A nanobody against a Sphingobium YCII-related protein

The nanobody covered a mostly helical surface of a YCII-related domain-containing protein from Sphingobium, where nonpolar side chains lay among charged and polar ones.

Target sequence: MGTFVFEALDRPGMEARRLQARDLHRAYIRNTPTGMRCVLGGPLRERADGPMHGTLLVFEADNADDVRTFMANDPYQLADLFEMVTVWEWSLGLGHIVVG

Starting nanobody: QVQLQESGGGSVQAGGSLTLSCAASGYTSNIRLMGWFRQAPGKENEGVAAINAKGGITTYADSVKGRFTISRDNAKDTVYLRMNSLKPEDTAIYYCASFGRDRATGEVQDYWGQGTQVTVSS

Computed backbone of the complex, before any changes:
Amino acid sequence: MGTFVFEALDRPGMEARRLQARDLHRAYIRNTPTGMRCVLGGPLRERADGPMHGTLLVFEADNADDVRTFMANDPYQLADLFEMVTVWEWSLGLGHIVVG
Amino acid sequence: QVQLQESGGGSVQAGGSLTLSCAASGYTSNIRLMGWFRQAPGKENEGVAAINAKGGITTYADSVKGRFTISRDNAKDTVYLRMNSLKPEDTAIYYCASFGRDRATGEVQDYWGQGTQVTVSS
């Protein structure tokens, strides 16, 4: 069991497509396999008042490959929003995660 | 180019069932995801259910999970939404959409149907 960051950056011009798929994406990441949980996440923006340009999610899971396998079928991924996807192993150094 | 044609909409009393169909035609080999979206009066378009091109992976919005089932017929390039235990809150125009990328150009492509009305009376 570890903590992993899914970081994805959108292709240019994808905000409308992202909004269309958003509800399905959010439902997908709430319905994780046994031993995996999405504990926080949200869109990335280059500027506070700018368009969404990516996604950052934090998972509890057994390993990074389980996160990669699960997220390969995320609606955002299947709608081909992303030009770059990276899964990082992560250690909480400051703060805490509130799981709702 | 892909064309999507919805059918199966109509009026039903609460608790009833309907099945929507979406027939895809044209150059469908680039499709990666098909889904159903709905728009109720005064509300934004929301995703309802999606299925990947191979048919093994389905996703549902929380509001319909357990009541709606998305499926596909590979031979007919047709996607279905079976809607059970319908509620007045399910009243909306339901749109079929497909998402993919042109293999030759790399361009991201979406296609939308014209929509079909579903009305659920209490």

Numbering runs sequentially along each chain rather than by an antibody scheme. All structures and binding outcomes were computed, not measured. Each design was made from, and compared with, the best so far, called the working design.

Putting A to D at position 50 into the binder lowered predicted affinity. This CDR2 alanine had only grazed the target's L24, and the variant could not be placed reliably. A carboxylate was probably costly beside that nonpolar side chain.

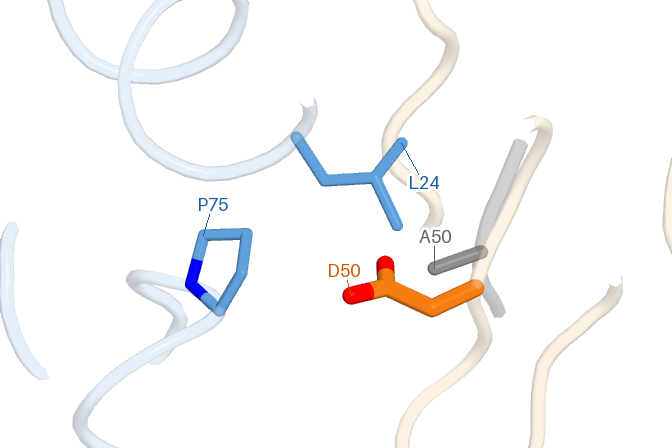
A to D at position 50 near target L24 and P75, with the old side chain gray, the new one orange and target residues blue. The close-ups each come from a single predicted structure, whose polar contacts are dashed; the text counts only contacts that most of the models share.

R to N at position 32, in CDR1, was predicted to be neutral for binding. Arginine had formed a salt bridge with the target's D80, hydrogen-bonded to the Q77 backbone and lain against L78. Asparagine only brushed L78 and D80, so those interactions seemed dispensable here. Arginine stayed.

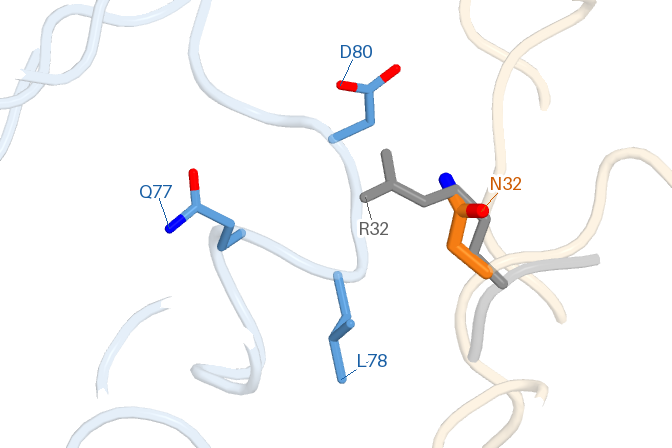
R to N at position 32, with target Q77, L78 and D80.

The outcome of N to S at position 52, T to G at position 59 and F to V at position 99 was a predicted loss of binding. N52 had been marginal, but T59 had rested on the target's L24, Y28 and P75, and F99 on R17 and A79. No dependable pose emerged. Smaller side chains may have left gaps, though no single substitution could be blamed.

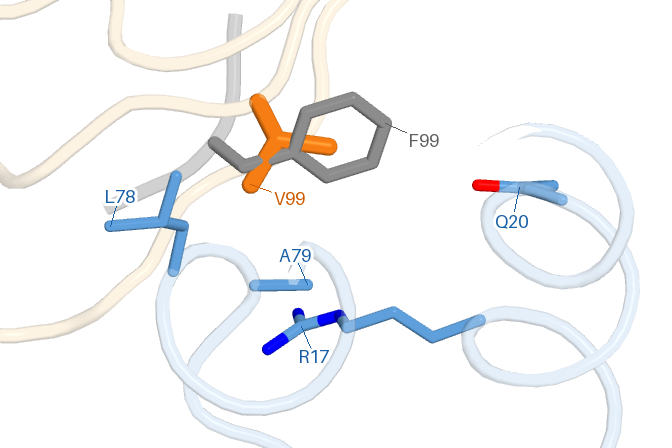
F to V at position 99, with target R17, Q20, L78 and A79.

Carrying V to L at position 108, the binder roughly matched the working design in predicted binding. This CDR3 leucine kept valine's contacts with the target's M14 and R17 and reached D80, while binder T59 lost touch with P75. Valine stayed.

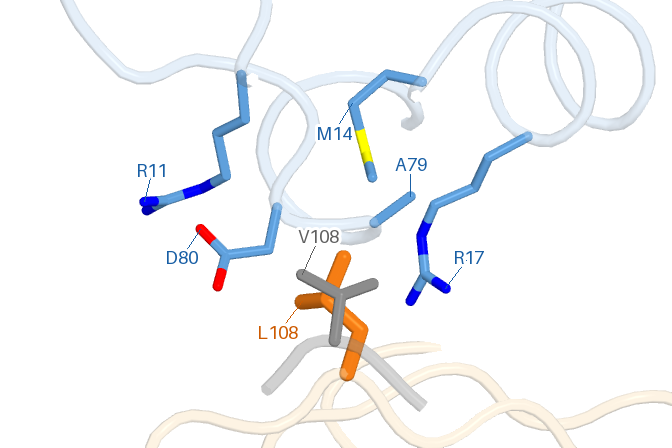
V to L at position 108, with target M14, R17 and D80.

With F to E at position 99, predicted affinity fell. The CDR3 ring had packed against the target's R17 and A79, and without it the pose was uncertain. Although glutamate can pair with arginine, this site apparently favored a broad nonpolar surface.

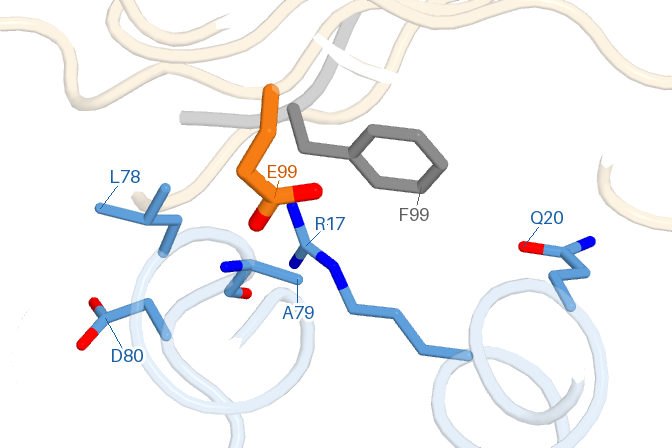
F to E at position 99, laid onto the earlier pose, with target R17 and A79.

D to N at position 110 was predicted to be detrimental. This CDR3 aspartate had formed a salt bridge with the target's R17, and the variant had no convincing pose. Asparagine is similar in size but neutral, which suggested that the charge mattered.

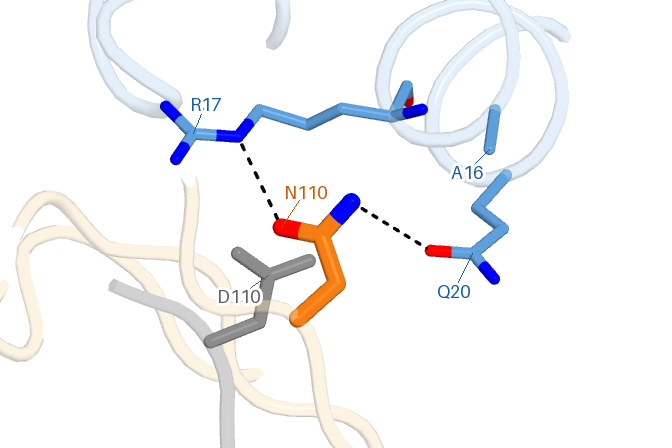
D to N at position 110, with target A16, R17 and Q20.

The outcome of I to T at position 57, in CDR2, was no real change in predicted binding. Threonine leaned on the target's N73 as isoleucine had, and binder N52 settled against L78. Isoleucine was retained.

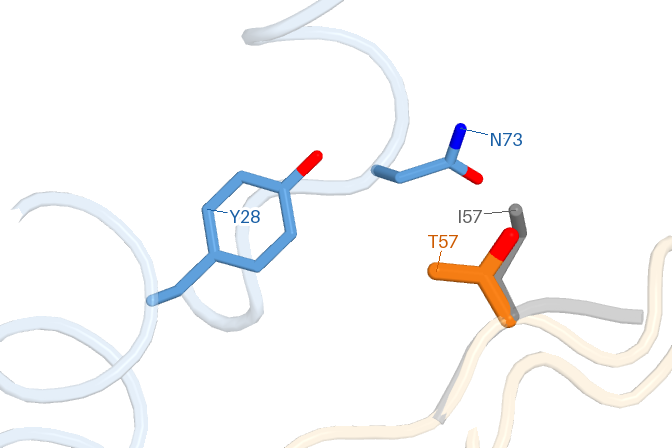
I to T at position 57, with target Y28 and N73.

Carrying L to G at position 33, the binder was expected to bind about as well as the working design. CDR1 lost most of this residue's contact with the target's L78, but binder N52 gained contact there, perhaps compensating. Leucine stayed.

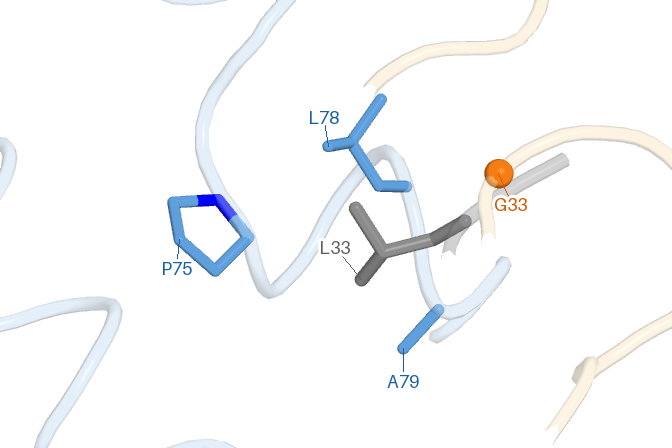
L to G at position 33, with target P75, L78 and A79.

With V to A at position 108, predicted affinity rose sharply. Alanine still touched the target's M14 but no longer R17, which alone did not explain the gain. The interface may have settled differently, since binder L33 now reached P75 and N52 hydrogen-bonded to N73. This became the working design.

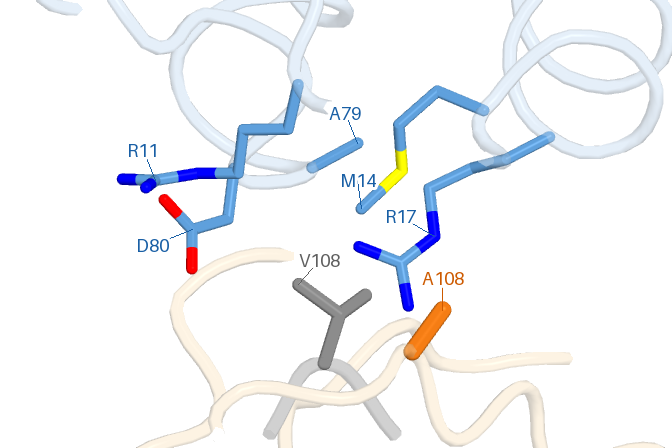
V to A at position 108, with target M14 and R17.

Together, R to Y at position 101, A to V at position 108 and D to E at position 110 were predicted to be strongly detrimental. R101 and D110 had formed salt bridges with the target's D80 and R17, respectively, and no reliable pose remained. Restoring valine undid the previous gain's substitution, but each one's share was unknown.

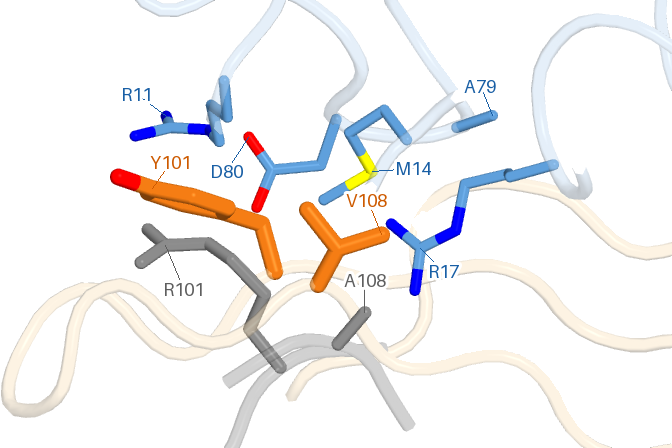
R to Y at position 101 and A to V at position 108, laid onto the earlier pose, with target R11, M14, R17 and D80.

The outcome of A to K at position 108 was little change in predicted binding. Lysine lay along the target's G13 and M14, while CDR1 traded contacts with P75, Q77 and L78 for packing on A79 and D80. Small size was thus not essential. Like alanine, and unlike valine or leucine, lysine did not pack against R17, which may have mattered. Alanine stayed.

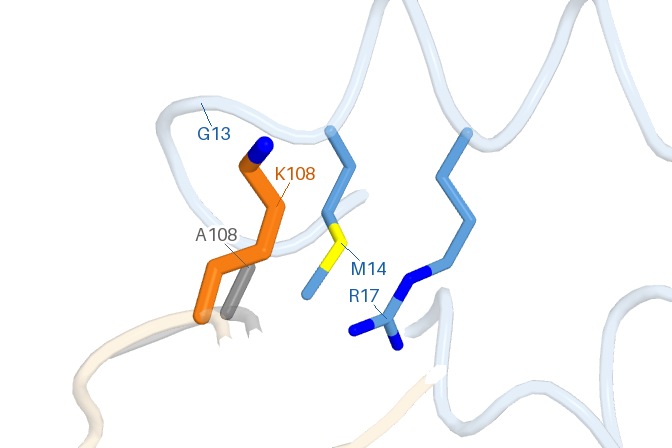
A to K at position 108, with target G13, M14 and R17.

Carrying I to T at position 57, now alongside A108, the binder was predicted to bind far more weakly. Threonine scarcely reached the target's N73, and binder L33 lost P75. These modest changes did not fully explain the drop, but a previously tolerated substitution had become costly in a new background.

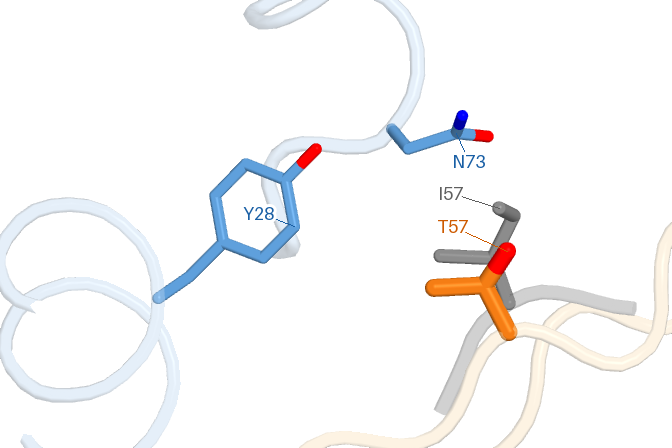
I to T at position 57, with target Y28 and N73.

With L to F at position 33, T to F at position 59 and R to Q at position 101, predicted affinity fell steeply. L33 had fitted against the target's P75 and L78, T59 against L24, A27 and Y28, and R101 had paired with D80. The pose became uncertain, possibly through crowding by the rings, although the effects could not be separated.

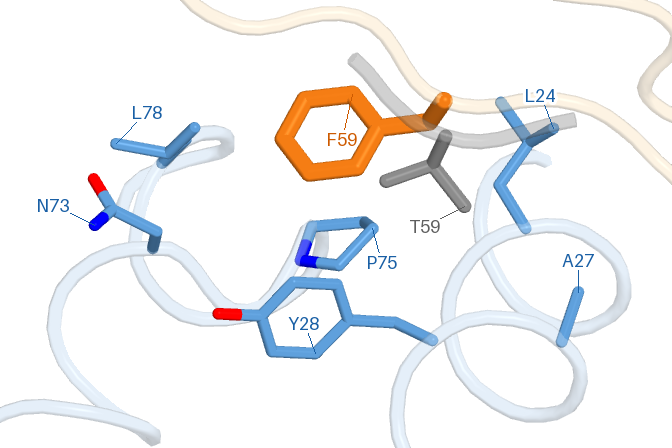
T to F at position 59, with target L24, A27, Y28 and P75.

N to L at position 52 was predicted to be highly detrimental. Asparagine had hydrogen-bonded to the target's N73 while resting on L78, and the variant found no trustworthy pose. Leucine's side chain cannot make that bond, a likely reason for the loss.

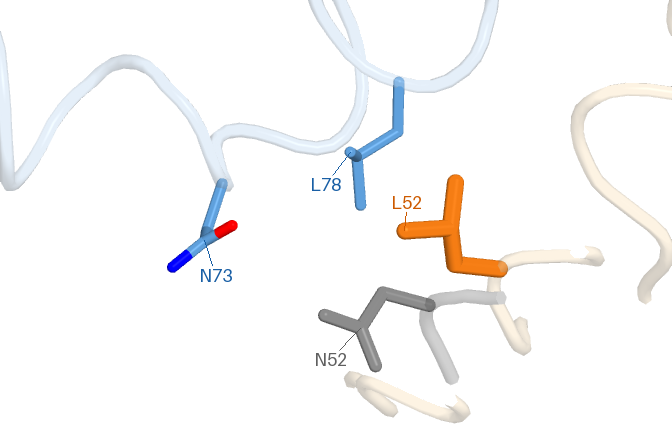
N to L at position 52, with target N73 and L78.

The outcome of R to Y at position 101, on its own, was a predicted gain in binding. Arginine had paired with the target's D80 but sat near the equally positive R11. Tyrosine packed against R11, M14 and D80. Less repulsion and added packing plausibly outweighed the lost salt bridge, even though binder R103 now approached R11. The tyrosine joined the working design.

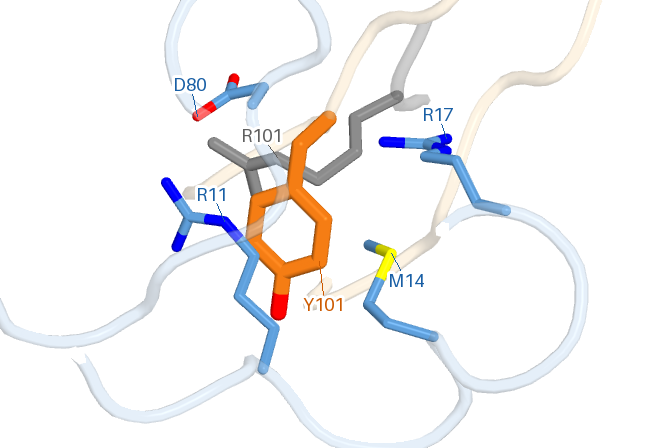
R to Y at position 101, with target R11, M14 and D80.

Carrying M to I at position 34, G to N at position 55 and T to L at position 105, the binder formed a stronger predicted interaction. Positions 34 and 105 had no lasting target contact before or after. N55 added a hydrogen bond to the target's N73, from which binder I57 withdrew, and L33 gained contact with A79. The new bond may have helped, but it was not tested alone. All three substitutions were carried forward.

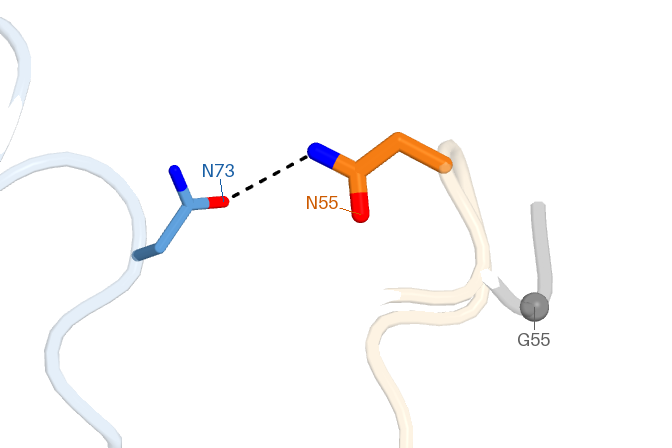
G to N at position 55, with the old binder laid onto the new pose, beside target N73.

With L to V at position 33, I to L at position 57 and Y to M at position 101, predicted affinity dropped greatly. L57 packed on the target's N73, but V33 kept only its packing on L78, losing P75, A79 and a backbone hydrogen bond to L78. M101 merely skimmed R11 and M14, and binder R32 let go of Q77 and L78. Looser packing in both CDR1 and CDR3 was a plausible cause.

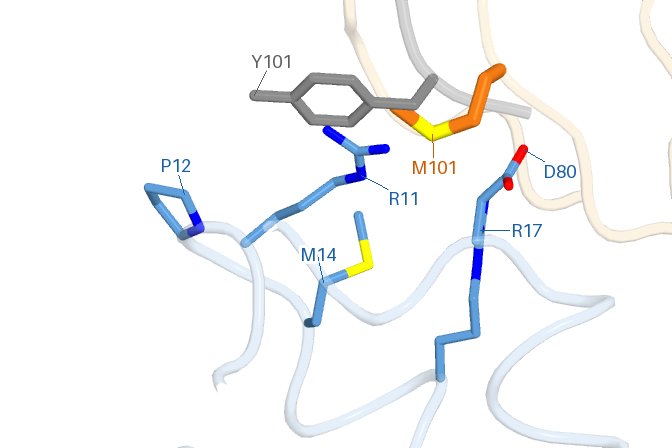
Y to M at position 101, with target R11, M14, R17 and D80.

The best design overall therefore carried I34, N55, Y101, L105 and A108. It had a confidently modelled interface and far better predicted binding than the start.

Final nanobody: QVQLQESGGGSVQAGGSLTLSCAASGYTSNIRLIGWFRQAPGKENEGVAAINAKNGITTYADSVKGRFTISRDNAKDTVYLRMNSLKPEDTAIYYCASFGYDRALGEAQDYWGQGTQVTVSS

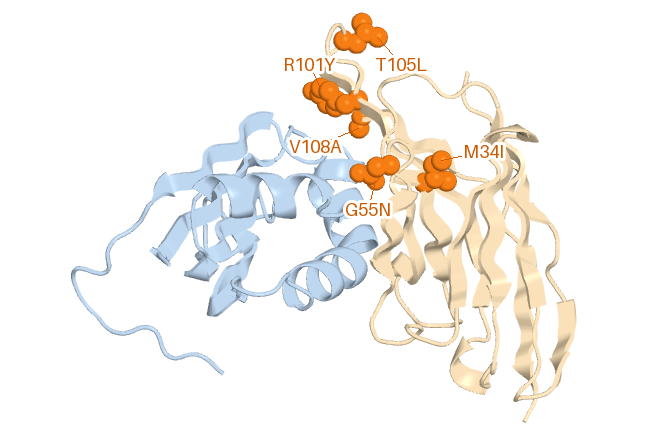
The final complex, with the target pale blue, the binder pale orange and side chains that differ from the start as orange spheres.

On this target, the predictions favored a CDR3 that surrounded the target's R17 with an aromatic ring at position 99 and an aspartate at 110. They also favored tyrosine at 101 against the target's R11 and M14, and alanine or lysine at 108. Around the target's N73, they favored hydrogen-bonding asparagine at 52 and possibly at 55, with isoleucine retained at 57. Binder L33 and T59 covered the nonpolar patch of L24, Y28, P75 and L78, though evidence for their individual importance was weaker. The predictions argued against acids at 50 or 99, a neutral amide at 110, leucine at 52, valine or leucine at 108, and threonine at 57 once A108 was present.